Target, a DUF4214 domain-containing protein from Oscillatoriales: MNPEATQRLQESIQKTLSTHAKSDKSYLWMAYWVIFEREADADGLEGWLNDIKSGLSRADVIKKMVESSEFKKRLSDVTS

Starting antibody Fv: VH: EVQLVQSGAEVKKPGASVKVSCKASGYTSEETFIYWVRQAPGQGLEWIGEIFFFEGVKNFNEKFKSRATLTVDTSTSTAYLELSSLRSEDTAVYYCARGGNFDYWGQGTLVTVSS VL: DIQMTQSPSSLSASVGDRVTITCKASQNIFGYLAWFQQKPGKAPKGLIYSASRRQSGVPSRFSGSGSGTDFTLTISSLQPEDFATYYCQQYLIGSLTFGQGTKVEIK

The predicted pose of the binder on its target:
């Protein structure tokens, strides 16, 4: 995946969600729908919330999601 | 089965407001988006905005941002679009659709704006 | 703003023909692309999401492909009930935009 395109994607997601999200939980729930096209699972939400509490920024969460194996597999299925 | 049922047709004068409802029935997830789209007679589809049921997170097409209000009532599983300062070019069929993979659409609500 | 350009604007084909409709995005949309079918007087019906994933209940003759900016909807063997207008839509976060539509007429 093109790193510049990935960065533009993550910046667009962060801007949109940060404009309207009321809480970290809401931000994460929206990010799951936008990035993975599914509801966030409880374990996933808890893990991300703990990461944010430990200093991971919302922008870094989006970056990790778009670099994740789940997202890469989604893109791979599209190119086949 | 999931259904999105919209309110009935409306006839309005320029300058008025209209409020269209979209009730989800059957299996519904409070953690998804409702999208609002319209289609003027003989024309294509135009996105108005979206709202996330939980916490009411909203996103708008800039064209409608100043005139559109999106709300939800989670106790009734109903989303609402209100469009103010209506003009004749707002005459269209207004649709709601469930977000995620866009698998369910409402039947449409005709809004006619005439002098 | 991400512009979506469909081609052709319309086509005529016979039952049994292979029909191909293309959709081009003005920038990379990462496969956040859906295809819809709309018959006169009816709401749009989802066919494909995530560029290539068929909606439940959609016949296997409908398939989607492509990535990045160039996407294709294919109907492998056109049926009489496939007379409709077809739209692509990008749903990359920040905005949604539709192509202008492709009207498919049965000869």
């Amino acid at each position: 995946m093109n790193p510049e395109a990935t960065q533009r994607l993550q910046e667009s997601i962060q801007k949109t969600l940060s404009t309207h999200a009321k809480s970290d939980k809401s931000y994460l729930w929206m990010a799951y729908w936008v990035i993975f096209e599914r509801e966030a699972d409880a374990d996933g939400l808890e893990g991300w919330l703990n990461d944010i509490k430990s200093g991971l920024s919302r922008a870094d969460v989006i970056k990790k999601m778009v670099e994740s194996s789940e997202f890469k597999k989604r893109l791979s299925d599209v190119t086949s | 089965e999931v259904q999105l049922v919209q309110s009935g047709a409306e006839v309005k004068k320029p300058g008025a407001s209209v409020k269209v409802s979209c009730k989800a029935s059957g299996y519904t997830s409070e953690e998804t988006f409702i999208y609002w789209v319209r289609q003027a007679p003989g024309q294509g589809l135009e996105w108005i905005g979206e709202i996330f049921f939980f916490e009411g997170v909203k996103n708008f097409n800039e064209k409608f941002k100043s005139r559109a209000t999106l709300t939800v009532d989670t106790s009734t599983s109903t989303a609402y679009l209100e469009l103010s300062s209506l003009r004749s070019e707002d005459t269209a069929v207004y649709y709601c659709a469930r977000g995620g993979n866009f698998d369910y659409w409402g039947q449409g609500t005709l809004v006619t704006v005439s002098s | 703003d991400i512009q979506m350009t469909q081609s052709p604007s319309s086509l005529s084909a016979s039952v049994g023909d292979r029909v191909t409709i293309t959709c081009k995005a003005s920038q990379n949309i990462f496969g956040y692309l859906a295809w819809f079918q709309q018959k006169p007087g009816k709401a749009p019906k989802g066919l494909i999401y995530s560029a290539s994933r068929r909606q439940s209940g959609v016949p296997s003759r409908f398939s989607g492909s492509g990535s990045g900016t160039d996407f294709t909807l294919t109907i492998s063997s056109l049926q009489p009930e496939d007379f409709a207008t077809y739209y692509c839509q990008q749903y990359l976060i920040g905005s949604l935009t539709f192509g202008q539509g492709t009207k498919v007429e049965i000869k």

The site is mostly helical. The heavy chain meets target W29, M30, W33 and the loop around K22, while the light chain reaches from target L9 and I13 across V34 and E37 to R74 and V78. Numbering is sequential along each chain. All structures and binding effects here are computed and would need checking by experiment. Each round mutates the template, meaning the best design so far, and is compared with it.

## Round 1: F52I, E55G, S50H

Heavy-chain F52 packs on target W29 and M30, heavy-chain E55 hydrogen-bonds to K22, S23 and S26, and light-chain S50 bonds to E37 and R74. What happens with F52I, E55G and S50H together?

Result: The combination is strongly disfavored by the calculation, and no reliable pose emerges. An aromatic ring and two polar side chains change at once, so blame cannot be assigned.

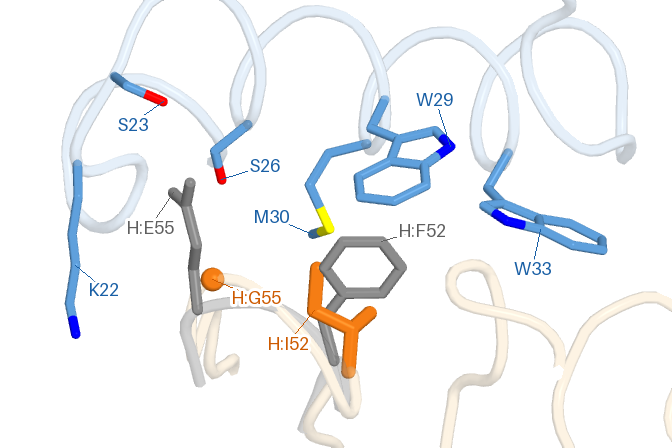
Heavy-chain E55G and F52I overlaid on the earlier pose near target K22, S26, W29 and M30, with old side chains gray, new ones orange and the target blue. Here and below, any dashes link polar atoms that lie close in one sampled model; the text counts only contacts that most of the models share.

## Round 2: S50A

What does light-chain S50A do alone, removing the hydroxyl that bonds to target E37 and R74?

Result: It is predicted to bind far worse, with no dependable pose. A hydroxyl can both donate and accept hydrogen bonds, which probably suits it to a place between opposite charges. Neither alanine nor the earlier histidine reproduces that small polar group.

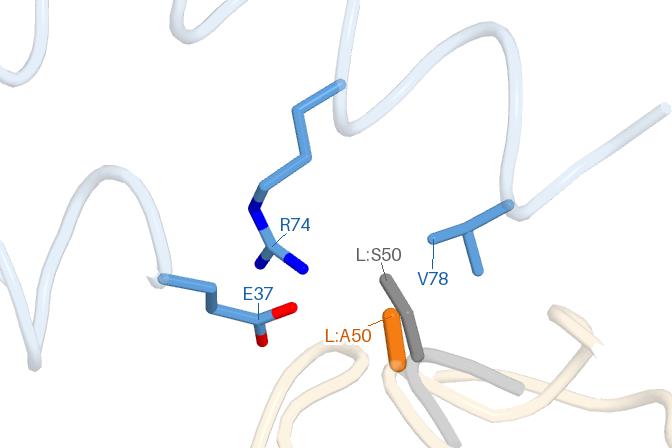
Light-chain S50A with target E37, R74 and V78.

## Round 3: E31Y

Heavy-chain E31 packs on target W29 and E39, close to the latter's negative charge, and its backbone bonds to W33. How does E31Y fare?

Result: Tyrosine comes out ahead in the prediction and enters the template. It keeps the backbone bond and packs on K25 and W29, although light-chain F30 and Y32 lose some contacts. The gain plausibly combines relief of charge repulsion with a broad ring for packing.

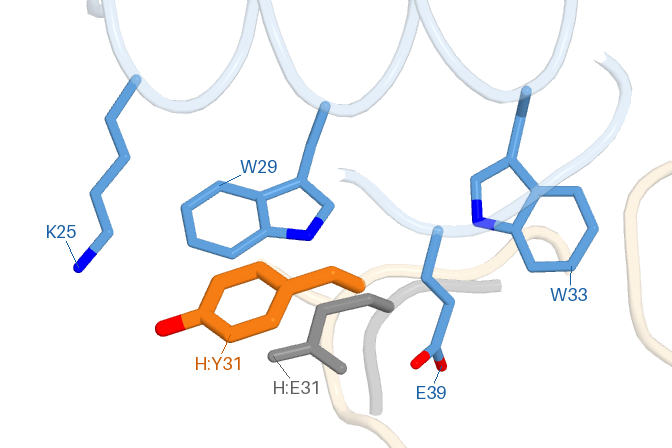
Heavy-chain E31Y with target K25, W29, W33 and E39.

## Round 4: N28H

Light-chain N28 only grazes target A5. Does N28H make a difference?

Result: Predicted binding is essentially unchanged, and the template keeps asparagine. Histidine finds no lasting contact, suggesting that this edge position contributes little.

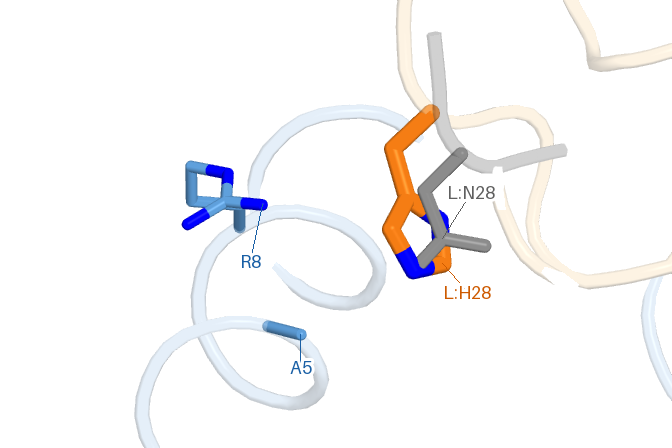
Light-chain N28H with target A5 and R8.

## Round 5: Y32E

Light-chain Y32 packs on target L9 and R74 and hydrogen-bonds to R74 and the V34 backbone. With that arginine nearby, what does Y32E bring?

Result: The mutation is predicted to destabilize the complex severely, and the model cannot place the antibody with confidence. Glutamate gives up the ring and hydroxyl and may bring negative charge too near target E37.

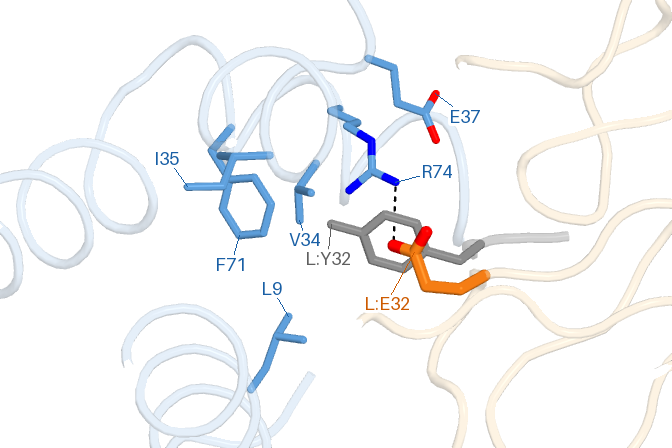
Light-chain Y32E with target L9, V34, E37 and R74.

## Round 6: Y31F, Y32I, Y91T

Heavy-chain Y31 lies against target K25 and W29, light-chain Y32 contacts L9, V34 and R74, and light-chain Y91 packs on and bonds to E37. What follows from Y31F, Y32I and Y91T?

Result: This set is computed to be highly unfavorable and yields no trustworthy pose. All the tyrosine hydroxyls involved disappear, along with both light-chain rings, but their separate costs are unknown.

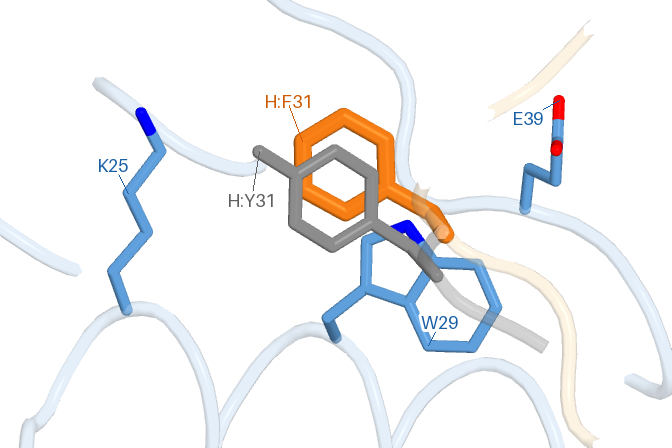
Heavy-chain Y31F with target K25, W29 and E39.

## Round 7: V57T, G31I, S52N

Heavy-chain V57 packs on target H20 and M30, while light-chain G31 and S52 have no lasting contacts. How do V57T, G31I and S52N perform together?

Result: The trio is favored by the calculation and carried forward. T57 keeps valine's packing and adds a hydrogen bond to the H20 backbone. I31 packs on R74, L75 and V78, and N52 also reaches V78. Covering this largely nonpolar patch may help, though no mutation can be credited individually.

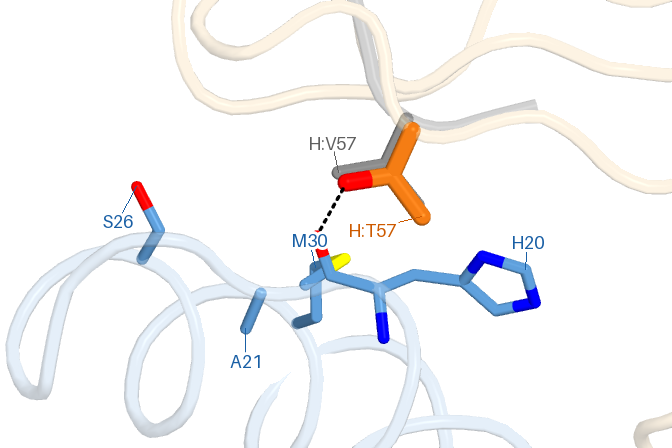
Heavy-chain V57T with target H20, A21, S26 and M30.

## Round 8: L96R

Light-chain L96 makes no sustained contact with the target. Can L96R matter?

Result: The variant is predicted to bind better and becomes the template. Arginine makes no sustained contact either. Elsewhere, heavy-chain E55 gains packing on target M30 and light-chain R53 on R74, while heavy-chain T57 loses its backbone partner at H20. These shifts do not explain the gain.

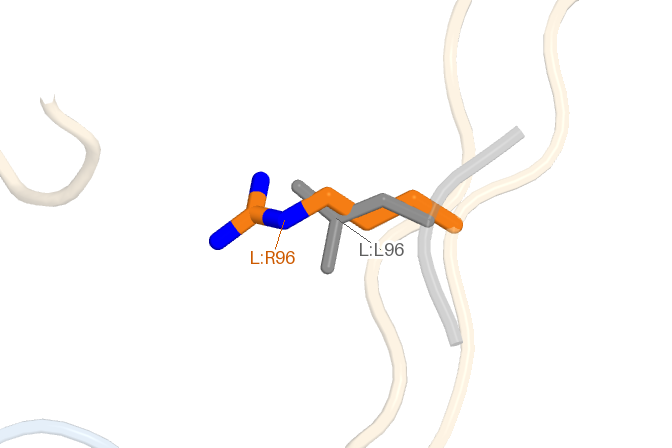
Light-chain L96R, with no target residue close enough to draw.

## Round 9: G100L

Heavy-chain G100 just brushes target W33. What does a side chain do here, in G100L?

Result: Leucine comes out behind in the prediction. It does pack on W33 and E37, but heavy-chain E55 loses its bond to the K22 backbone as other contacts rearrange. The loop may need glycine's flexibility, or leucine may crowd the charged E37. New packing alone does not ensure improvement.

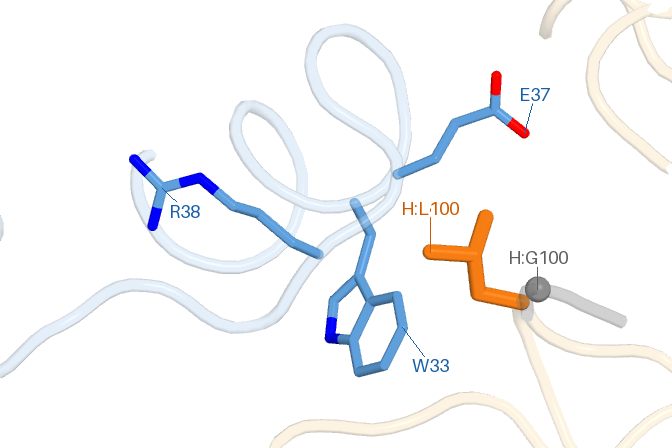
Heavy-chain G100L with target W33, E37 and R38.

## Round 10: Y31N

In the current template, heavy-chain Y31 packs on target W29 and E39. How does the smaller amide of Y31N compare?

Result: The calculation disfavors it. Asparagine hydrogen-bonds to E39 and packs against it, but no longer covers W29. Since tyrosine outperforms both glutamate and asparagine, its ring probably matters beyond simply being uncharged.

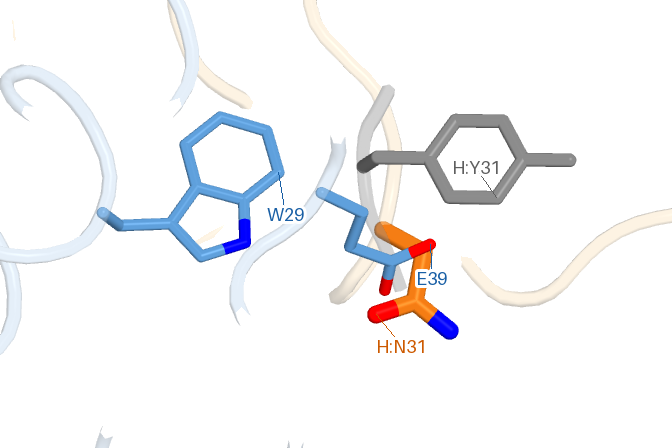
Heavy-chain Y31N with target W29 and E39, the old binder overlaid on the new pose.

## Round 11: N101R

Heavy-chain N101 lightly touches target W33 and E37. What comes of N101R, a positive charge near that glutamate?

Result: Arginine is computed to be unfavorable, so asparagine stays. It touches the same residues just as lightly and forms no salt bridge. Opposite charges need suitable geometry to pair, which may be missing here.

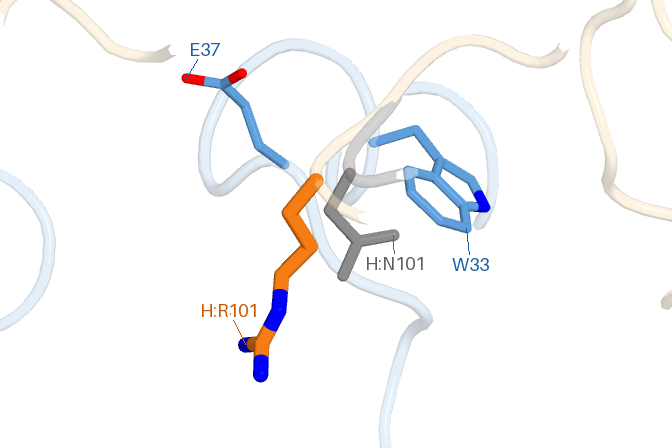
Heavy-chain N101R with target W33 and E37.

## Round 12: G94T

Light-chain G94 skims target T16. What is the effect of G94T?

Result: Threonine is predicted to stabilize the complex and joins the template. It makes only glancing contact with T16, L17 and V34. Meanwhile heavy-chain Y31 and F54 gain packing on K25, F54 also reaches S26, and heavy-chain E55 loses contacts. The benefit may be indirect, perhaps from a stiffer loop that alters how the antibody sits.

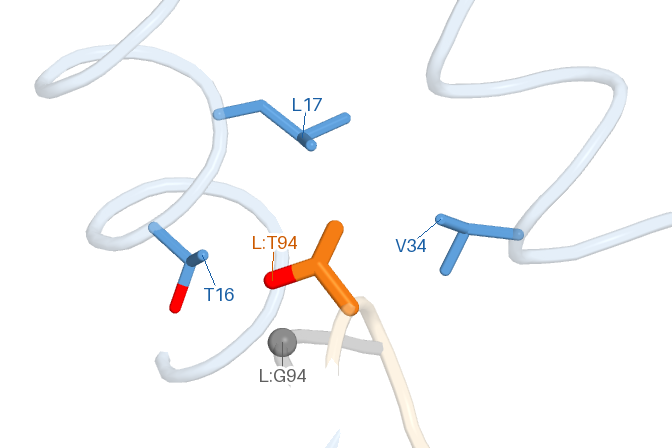
Light-chain G94T with target T16, L17 and V34, the old binder overlaid on the new pose.

## Round 13: I34V, N101R, R53S

Heavy-chain I34 has no regular target contact, and heavy-chain N101 now shares a backbone-to-backbone bond with target E37. Light-chain R53 packs on the like-charged R74 and forms a salt bridge with D77. Where do I34V, N101R and R53S lead?

Result: The variant falls far behind in the prediction. V34 and S53 make no steady contact, and R101 merely grazes W33 and E37. Losing the salt bridge and backbone bond could both hurt, but only N101R has been tested alone, on an earlier template.

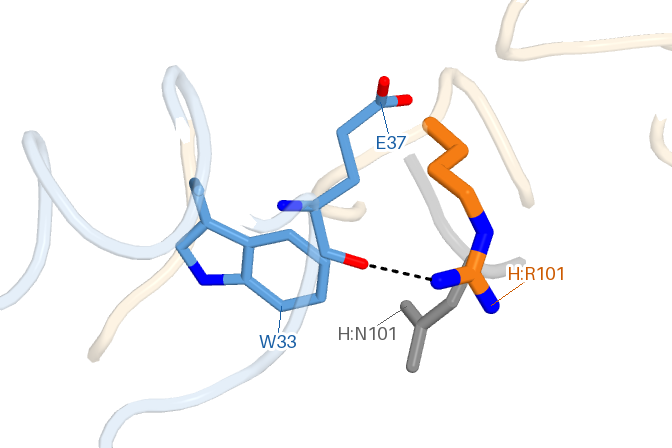
Heavy-chain N101R with target W33 and E37, the old binder overlaid on the new pose.

## Round 14: F54W

Heavy-chain F54 rests on target K25 and S26. How does the larger ring of F54W fare?

Result: Tryptophan is predicted to destabilize the complex greatly. It retains only the S26 contact, while heavy-chain R98 loses its packing on W33 and heavy-chain N101 its bond to E37. The extra bulk may nudge the antibody out of register.

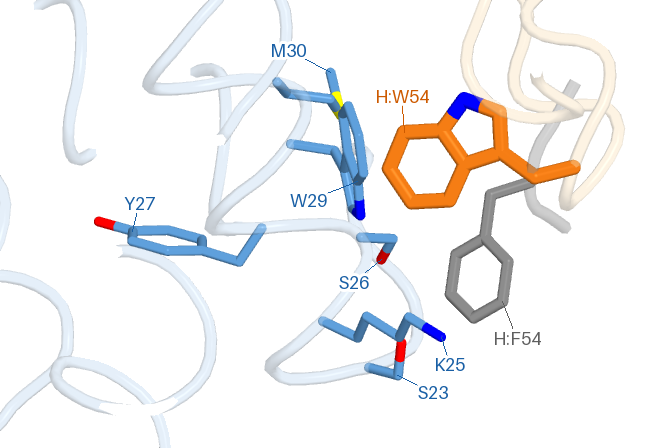
Heavy-chain F54W with target K25, S26, W29 and M30.

## Round 15: Y31T, F52V, Y32M

Heavy-chain Y31 covers target K25, W29 and E39, and heavy-chain F52 packs on M30 and W33. Light-chain Y32 lies against E37 and bonds to the I35 backbone. What happens with Y31T, F52V and Y32M?

Result: The calculation heavily disfavors the set, leaving the pose uncertain. The outcome fits a need for aromatic rings at these positions, without showing which matters most.

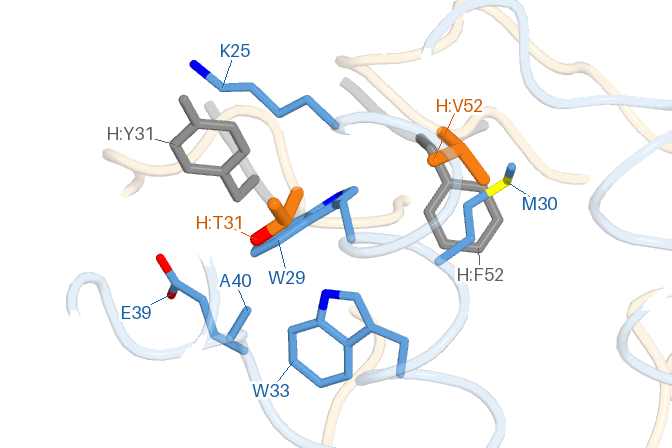
Heavy-chain Y31T and F52V overlaid on the earlier pose near target K25, W29, M30, W33 and E39.

## Round 16: S95P

Light-chain S95 has no persistent target contact. Does S95P change anything?

Result: The proline variant is predicted to bind worse. It makes no persistent contact itself, but among other shifts heavy-chain F54 leaves target K25 and S26, and heavy-chain R98 leaves W33. Proline restricts the backbone and may reshape the loop, with effects across the interface.

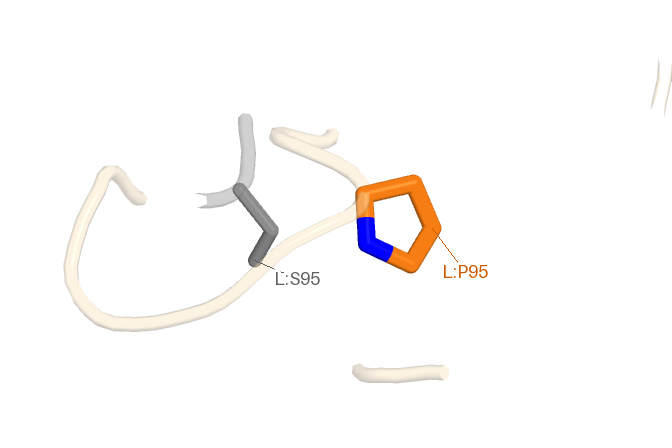
Light-chain S95P with the old binder overlaid on the new pose and no target residue close enough to draw.

## Round 17: F52Y, G99T, F30D

Heavy-chain F52 sits on target M30 and W33, heavy-chain G99 brushes W33, and light-chain F30 packs on M1, A5 and L9. How do F52Y, G99T and F30D compare with the template?

Result: Together they are computed to be very unfavorable, with no convincing pose. Aspartate seems poorly suited to a nonpolar patch, and the heavy-chain additions could crowd W33, but the causes cannot be separated.

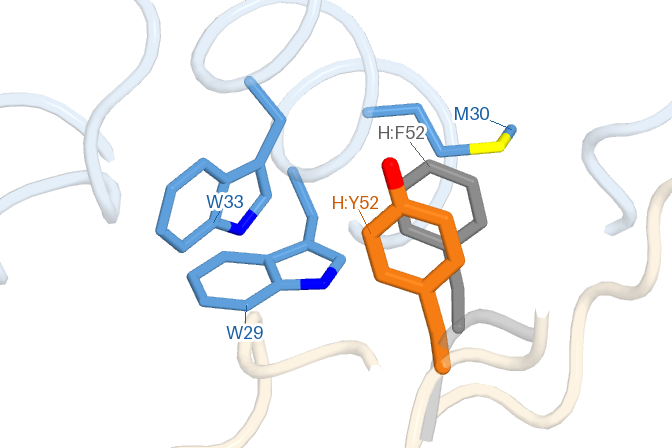
Heavy-chain F52Y overlaid on the earlier pose near target W29, M30 and W33.

## The design and its target

The best design is the template from round 12, carrying heavy-chain E31Y and V57T and light-chain G31I, S52N, G94T and L96R. It is predicted to bind far better than the start, with a confidently modelled interface.

Final sequence: VH: EVQLVQSGAEVKKPGASVKVSCKASGYTSEYTFIYWVRQAPGQGLEWIGEIFFFEGTKNFNEKFKSRATLTVDTSTSTAYLELSSLRSEDTAVYYCARGGNFDYWGQGTLVTVSS VL: DIQMTQSPSSLSASVGDRVTITCKASQNIFIYLAWFQQKPGKAPKGLIYSANRRQSGVPSRFSGSGSGTDFTLTISSLQPEDFATYYCQQYLITSRTFGQGTKVEIK

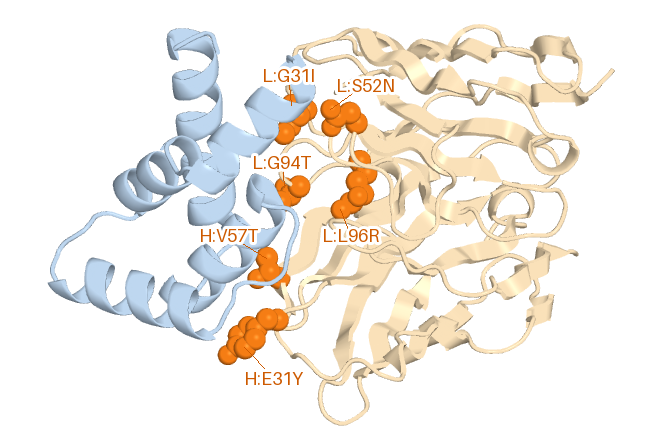
The whole final complex, with the target pale blue, the binder pale orange and side chains that differ from the start as orange spheres.

What does this target want? Along its K25 to W33 helix, the predictions favor aromatic packing, with tyrosine at heavy-chain 31 and phenylalanine at 54. Heavy-chain F33 and F52 complete that surface in the model. Around target E37 and R74, they favor neutral hydroxyl-bearing residues: light-chain S50 and Y32, with Y91 less directly tested.

At the flanks, the favored design uses nonpolar light-chain F30 near target L9, I93 near I13 and I31 near V78, plus light-chain R53 paired with D77 and heavy-chain T57 against H20. None of these is tested alone. The predictions also favor light-chain T94 and R96, for reasons their contacts leave open.

The calculations argue against glutamate at heavy-chain 31 or light-chain 32, removing the light-chain S50 hydroxyl, proline at light-chain 95, and added bulk at heavy-chain 54, 100 or 101.